Student: The target is the bacterial peptidyl-prolyl cis-trans isomerase cyp18: MSTVELNTSAGRIVLELNDAEAPKTVENFLAYVRSGHYDGTIFHRVISDFMIQGGGFTPDMQQKSTLAPIQNEADNGLRNDNYTVAMARTNDPHSATAQFFINVKDNAFLNHTSKTPNGWGYAVFGRVTEGQDVVDAIKGVKTGSSRGHQDVPVQPVVIESAKILG

The starting antibody Fv, with heavy (HC) and light (LC) chains each numbered sequentially, is: VH: QVQLQQSGPRLVRPSQTLSLTCAISGDSSSITSYAWSWIRQSPSRGLEWLGRTLYSSEWYNDYAVSVKSRITVNPDTSRNQFTLQLNSVTPEDTALYYCARLGDPFFDPPKQYWGQGTLVTVSS VL: QSALTQPASVSGSPGQSITISCTGTSSDIGNFNVVTWYQQHPDKAPKVLLYYVNKRLSGVSSRFSGSKSGNTASLTISGLQAEDQADYHCSSFSFEEPLVFGGGTKLTVL

Predicted starting complex, target first:
Amino acid sequence: MSTVELNTSAGRIVLELNDAEAPKTVENFLAYVRSGHYDGTIFHRVISDFMIQGGGFTPDMQQKSTLAPIQNEADNGLRNDNYTVAMARTNDPHSATAQFFINVKDNAFLNHTSKTPNGWGYAVFGRVTEGQDVVDAIKGVKTGSSRGHQDVPVQPVVIESAKILG
Amino acid sequence: QVQLQQSGPRLVRPSQTLSLTCAISGDSSSITSYAWSWIRQSPSRGLEWLGRTLYSSEWYNDYAVSVKSRITVNPDTSRNQFTLQLNSVTPEDTALYYCARLGDPFFDPPKQYWGQGTLVTVSS
Amino acid sequence: QSALTQPASVSGSPGQSITISCTGTSSDIGNFNVVTWYQQHPDKAPKVLLYYVNKRLSGVSSRFSGSKSGNTASLTISGLQAEDQADYHCSSFSFEEPLVFGGGTKLTVL
Repeated sequence: MSTVELNTSAGRIVLELNDAEAPKTVENFLAYVRSGHYDGTIFHRVISDFMIQGGGFTPDMQQKSTLAPIQNEADNGLRNDNYTVAMARTNDPHSATAQFFINVKDNAFLNHTSKTPNGWGYAVFGRVTEGQDVVDAIKGVKTGSSRGHQDVPVQPVVIESAKILG
Repeated sequence: QVQLQQSGPRLVRPSQTLSLTCAISGDSSSITSYAWSWIRQSPSRGLEWLGRTLYSSEWYNDYAVSVKSRITVNPDTSRNQFTLQLNSVTPEDTALYYCARLGDPFFDPPKQYWGQGTLVTVSS
Repeated sequence: QSALTQPASVSGSPGQSITISCTGTSSDIGNFNVVTWYQQHPDKAPKVLLYYVNKRLSGVSSRFSGSKSGNTASLTISGLQAEDQADYHCSSFSFEEPLVFGGGTKLTVL
């Protein structure tokens, strides 16, 4: 069971990862953590009754380069319950790279139902074990538009560092 | 920004095939990176999503139940465009047809790009 | 037949508030928090006003608000203005199709 610490401008968040259930997703996430990819990225999309999303953009809304996309592991039986962490992606179910989101509500409509574009769902690969109060503070920040993106925190919420703890 | 330009005939006879083309241009407009839809609008039925094509390791198509037996949406990567074919049309298929790039419904619903619309009349 | 039910028309006087309903089932609005509202002026393509039930697109007036209860979503327009006269459409995701629309509502400002 791998553990990652996110030190954010809003506080400390600890993620416990599902190595057994989402092995490719966890391996991919840890590769980004080891390379320092998440350091200096923000939670660039915050929706208070849905999720907080980050790991792709700097505070000036520049998208960082990524590794190759990974296979979607949402068919692993894990659910998009409150405080779980899952991979963001495009309409292509197998397009996840670096961006992740933390659910701030039980979002059952994101769960896998079938191996079709409509039913693939979003791959959960961990959960918040410390800093749920930090996540709750982030979900409530003031948001607006920036560089064509909606729901962007007006004051950036920065992931100052990401570290593997064990 | 993405631009969608529609083309095709505006008058089609009953029992023939309605064919429309949507050409894609502008920044970040690669056809394999997004989902591409056809939507029509008529006074009696309002807006109707007809179908889409998208690339996910291979091309995948979704079609509305109401037209599923008659519709084909085809990507054309060489010309960066996609087409609608609707077979065996009747006057009930008279509508204003739109192509659209619709964002992911859960993570990108506000990003929508619509073509200019093509009014197609099905009449003898 | 539209998958989602909207009233065919609604009217109001300048300064009033009106509400447009959009009713579906547990297979669409009931299970999915992804209701989108569109405004459509004559001879124009629909434009997004609200997404995620109640989130306004940047530049949309705070006079527009949205809500959802069970299988019914609602668009409320407060302080009606002449330029609000338009067609309004709702949409949702469904288990069967990725996009289902309401039948549309014509708003007349008297």

Tutor: All structures and binding outcomes here are computed predictions, not measurements.

Student: Are HC Ser33→Thr, Ala35→Asp and Pro110→Glu a good idea for binding?

Tutor: A good idea: predicted affinity rises, and this becomes the baseline. In CDR-H3, Pro110 only grazes target Gln150, whereas Glu packs against it and forms a salt bridge with target Arg45. That arginine also pairs with HC Asp108 but loses its hydrogen bond to LC Tyr52. HC Thr33 and Asp35 make little contact, so charge pairing plausibly drives the gain, though no edit is isolated.

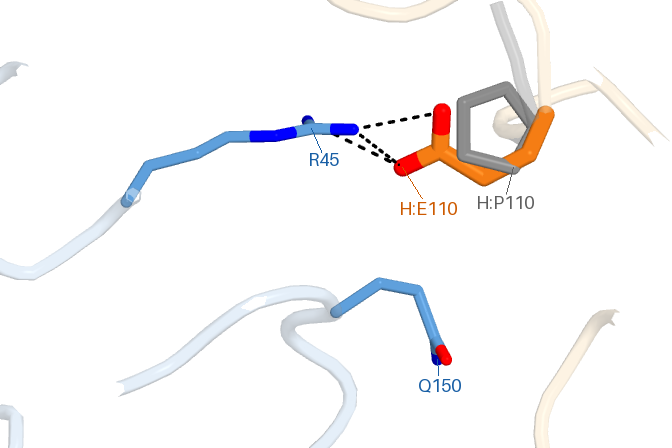
HC Pro110→Glu beside target Arg45 and Gln150, with the old side chain gray, the new orange and target residues blue. In every panel, a dashed line is a polar contact in that particular model; the description keeps to bonds found in a majority of the models.

Student: With HC Glu110→Gly and LC Ser58→Thr, is binding more or less avid?

Tutor: Far less avid, as modelled. Glycine gives up the contacts with target Arg45 and Gln150. LC Thr58, like serine, hydrogen-bonds to target Ser145 and Gln150, making the missing glutamate the likelier cause.

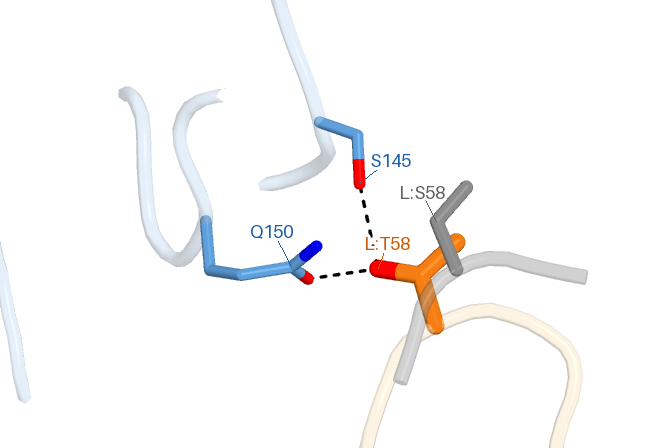
LC Ser58→Thr beside target Ser145 and Gln150.

Student: Good or bad: HC Asp35→Asn, HC Phe107→Asp and LC Phe93→Glu?

Tutor: Very bad, by prediction. In the baseline, HC Phe107 nestles among target Phe50, Met51, Phe101, Leu110 and Tyr122, while LC Phe93 rests on target Asn118. Burying a charge in that hydrophobic pocket is probably costly, but the variant cannot be reliably placed, so its contacts are unknown.

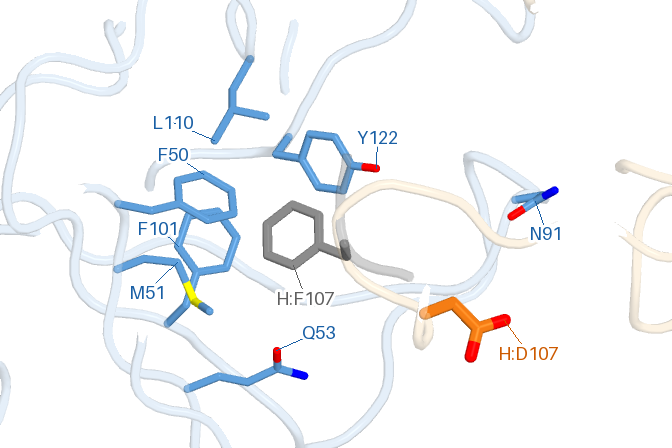
HC Phe107→Asp laid onto the earlier pose, near target Phe50, Phe101 and Tyr122.

Student: Are HC Ser56→Phe and LC Tyr51→Leu favourable?

Tutor: No, they are predicted to be strongly unfavourable. In CDR-H2, Phe56 replaces faint contacts with packing against target Pro93, Thr116, Pro117 and Trp120. But the LC framework tyrosine's packing against target Gln150 and hydrogen bond to Asp151 vanish. Added bulk in one place apparently fails to repay that loss, or does harm itself.

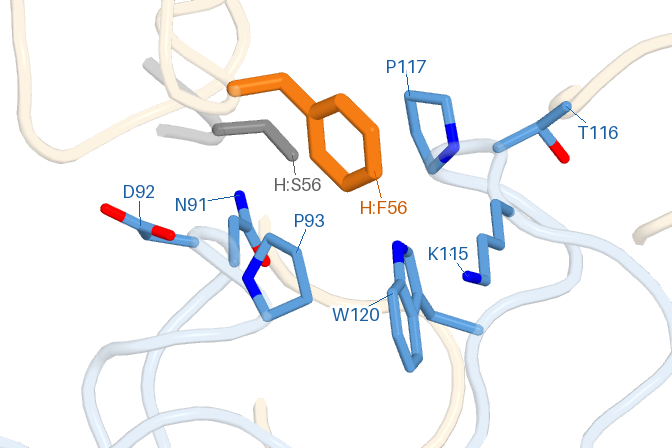
HC Ser56→Phe near target Pro93, Thr116, Pro117 and Trp120.

Student: Would HC Leu102→Ile, Gly103→Ser and Phe106→Tyr be preferred over the baseline?

Tutor: No, the baseline is expected to bind better. HC Tyr106 keeps the packing against target Phe109 and Leu110 and adds a hydrogen bond to the former's backbone. However, HC positions 102 and 103 stop brushing target Asn91, and HC Asp104 loses its backbone hydrogen bond there, suggesting a less well seated loop.

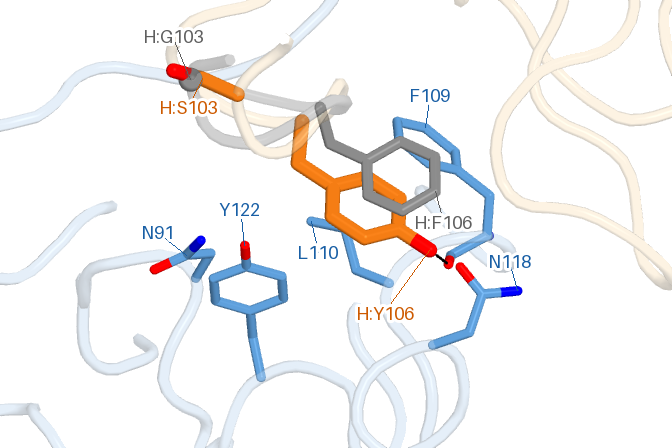
HC Phe106→Tyr and Gly103→Ser near target Asn91, Phe109, Leu110 and Tyr122.

Student: Is reverting with HC Thr33→Ser and Glu110→Pro a good idea?

Tutor: A bad idea; predicted binding drops sharply. Serine loses a light touch on target Thr90. Proline still meets target Gln150, but the salt bridges from HC positions 108 and 110 to target Arg45 disappear. Together with the glycine round, this suggests that the charge matters.

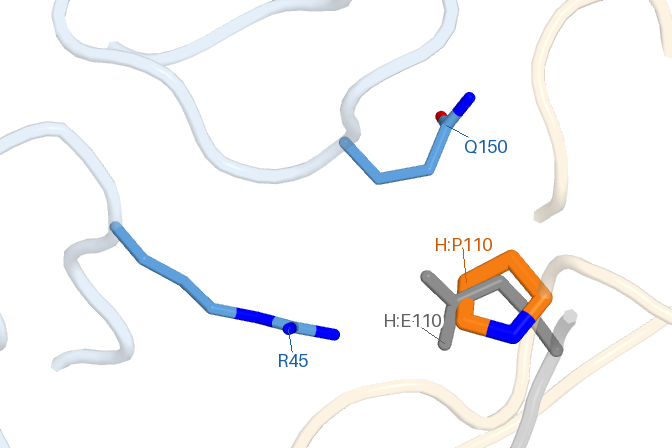
HC Glu110→Pro beside target Arg45 and Gln150.

Student: Do LC Asn31→Arg and Lys55→Arg make it bind more or less avidly?

Tutor: More avidly in the prediction, so both join the baseline. In CDR-L2, lysine scarcely reaches target Ile47 and Asp151; arginine packs against both and forms a salt bridge with the aspartate, probably helped by its longer reach and broad charged tip. LC Arg31 only skims target Phe109, but LC Phe95 and HC Phe106 also gain contacts, so credit may be shared.

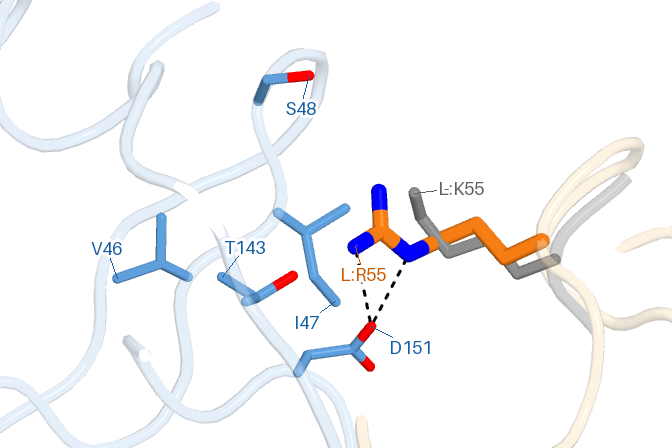
LC Lys55→Arg near target Ile47 and Asp151.

Student: Good or bad: HC Phe107→Ile with LC Arg55→Met?

Tutor: Very bad for computed binding. Methionine stays against target Ile47 but cannot form the salt bridge to Asp151. HC Ile107 keeps the backbone hydrogen bond to target Arg45 while losing Met51 and Leu110 in the target's pocket. Either edit could be responsible.

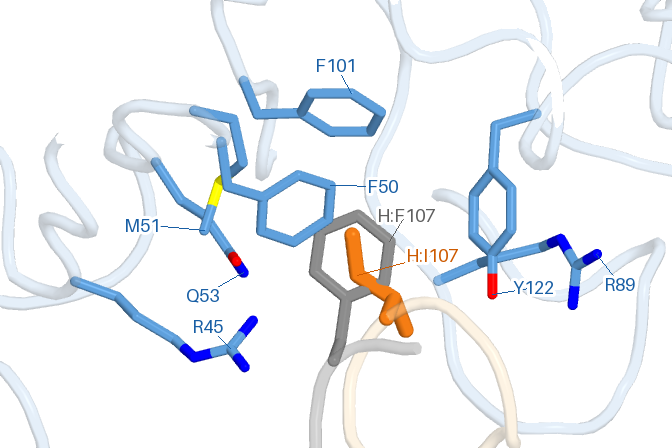
HC Phe107→Ile near target Arg45, Phe50, Phe101 and Tyr122.

Student: Is HC Phe107→Leu alone favourable?

Tutor: Yes, it is predicted to be favourable, and it enters the baseline. Leucine retains the backbone bond to target Arg45 and packing against Phe101 and Tyr122, trading target Phe50, Met51 and Leu110 for Ala88. HC Gly103 gains a backbone hydrogen bond to target Asn91, although HC Asp108 loses its salt bridge. Perhaps this smaller hydrophobic shape lets the loop settle better.

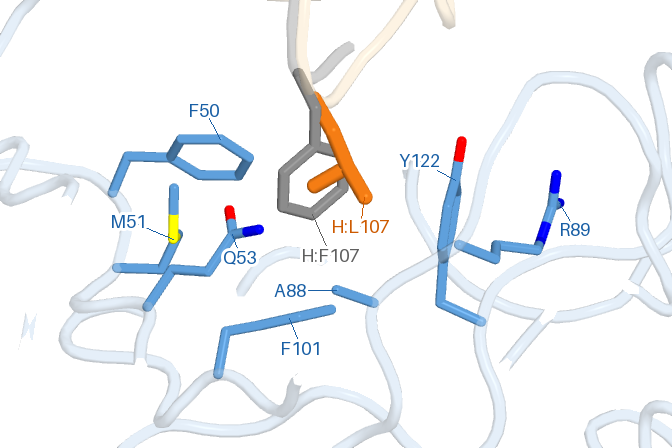
HC Phe107→Leu near target Ala88, Phe101 and Tyr122.

Student: Would LC Tyr51→Thr be preferred?

Tutor: No, the baseline has better modelled binding. Tyrosine lies against target Asp151 and hydrogen-bonds to it; threonine has a hydroxyl too, but seems too short, and like leucine earlier makes no lasting contact. HC Glu110 and LC Leu57 also lose their packing against target Gln150. The HC Asp108 salt bridge returns without rescuing the result.

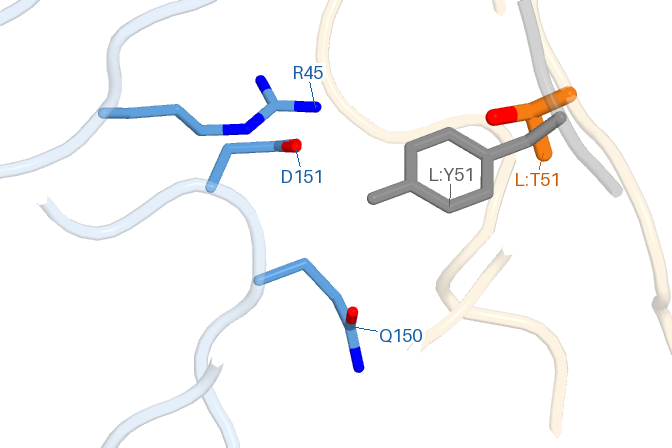
LC Tyr51→Thr near target Arg45, Gln150 and Asp151.

Student: HC Thr33→Ser, HC Glu110→Pro and LC Arg55→Lys: good idea or bad?

Tutor: Bad; predicted affinity falls steeply. These reversions remove, respectively, packing against target Thr90 and the salt bridges to target Arg45 and Asp151. Lysine again fails to form that last bridge, so positive charge alone seems insufficient.

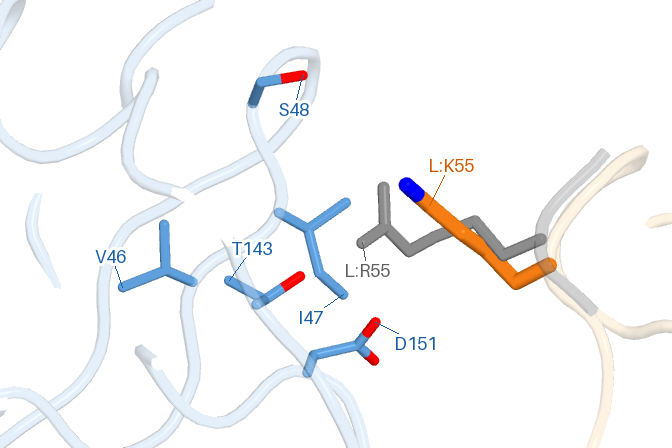
LC Arg55→Lys near target Ile47 and Asp151.

Student: Is binding more or less avid with HC Arg52→Gln, Ser56→Tyr and Gly103→Ser?

Tutor: Much less avid, by prediction. HC Gln52 preserves the hydrogen bond to target Asn118, and HC Tyr56 gains packing against target Gln71 and His94. Yet the binder shifts, HC Ser103 lacks glycine's bond to target Asn91, and the salt bridges from HC Asp104 and Glu110 to target Arg89 and Arg45 break. Which edit moves it is unclear.

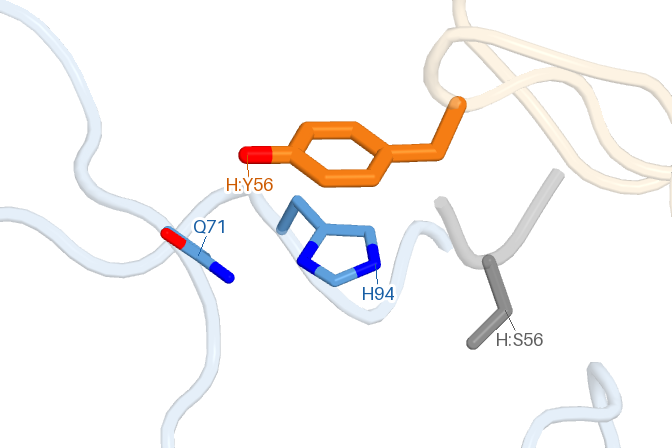
HC Ser56→Tyr near target Gln71 and His94, with the old binder laid onto the new pose.

Student: Good or bad: HC Thr33→Asp and LC Pro98→Gly?

Tutor: Very bad, as computed. Aspartate loosens the contact with target Thr90, and glycine loses a faint one with target Asn118, whose hydrogen bond to the LC Phe95 backbone also goes. Proline may brace CDR-L3, but these modest contact changes don't fully explain so large a drop.

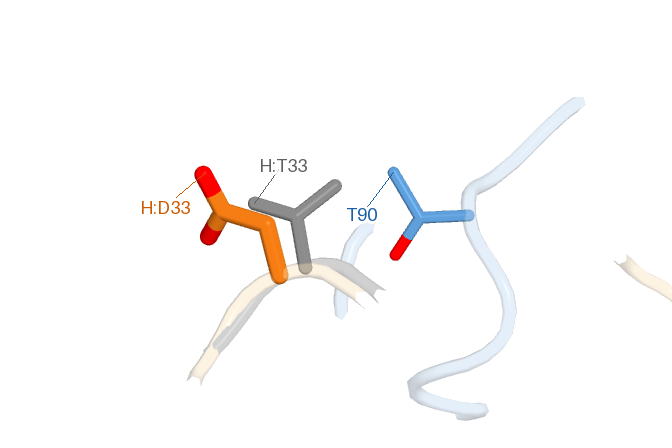
HC Thr33→Asp beside target Thr90.

Student: Are HC Tyr34→Ser, HC Arg52→Lys and LC Ser58→Leu favourable?

Tutor: No, predicted binding is far weaker. HC position 34 hardly meets target Asn91 either way. Lysine loses arginine's hydrogen bond to target Asn118, and leucine loses serine's bonds to target Ser145 and Gln150. HC Asp104 also parts from target Arg89. These polar losses probably add up.

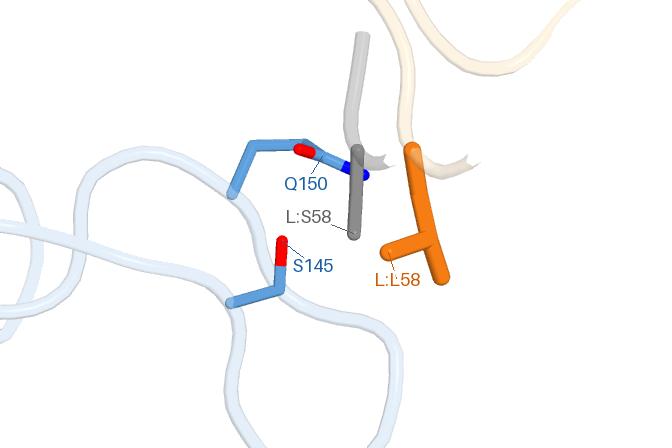
LC Ser58→Leu beside target Ser145 and Gln150.

Student: Which design is best overall?

Tutor: The one from the HC Phe107→Leu round, predicted to bind far better than the start, with a confidently modelled interface. It carries HC Thr33, Asp35, Leu107 and Glu110, plus LC Arg31 and Arg55: VH: QVQLQQSGPRLVRPSQTLSLTCAISGDSSSITTYDWSWIRQSPSRGLEWLGRTLYSSEWYNDYAVSVKSRITVNPDTSRNQFTLQLNSVTPEDTALYYCARLGDPFLDPEKQYWGQGTLVTVSS VL: QSALTQPASVSGSPGQSITISCTGTSSDIGRFNVVTWYQQHPDKAPKVLLYYVNRRLSGVSSRFSGSKSGNTASLTISGLQAEDQADYHCSSFSFEEPLVFGGGTKLTVL

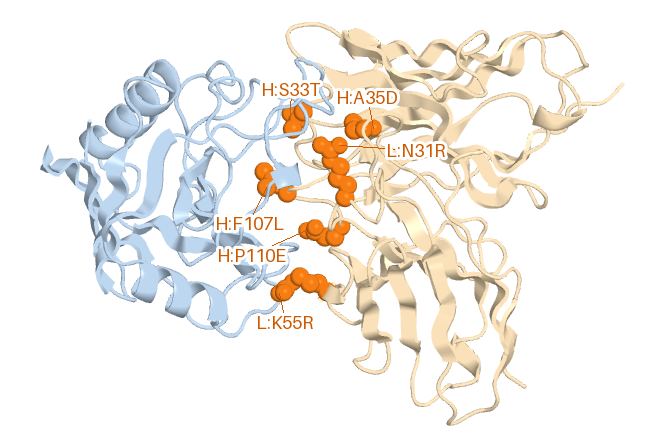
The final complex, with the target pale blue, the binder pale orange and side chains that differ from the start as orange spheres.

Student: What does this target want from a binder?

Tutor: The predictions favor a CDR-H3 with a hydrophobic tip flanked by acids. HC Leu107 sits against target Phe101 and Tyr122, and HC Phe106 against target Phe109 and Leu110, while HC Asp104 and Glu110 pair with target Arg89 and Arg45.

Around that core, they favor polar side chains of suitable reach: LC Tyr51 and Arg55 for target Asp151, LC Ser58 for target Ser145 and Gln150, and HC Arg52 for target Asn118.

They disfavor shortening LC Tyr51. Less certainly, because the edits come in groups, they disfavor charge at HC 107, aromatic bulk at HC 56, serine in place of HC Gly103, and giving up HC Glu110 or LC Arg55.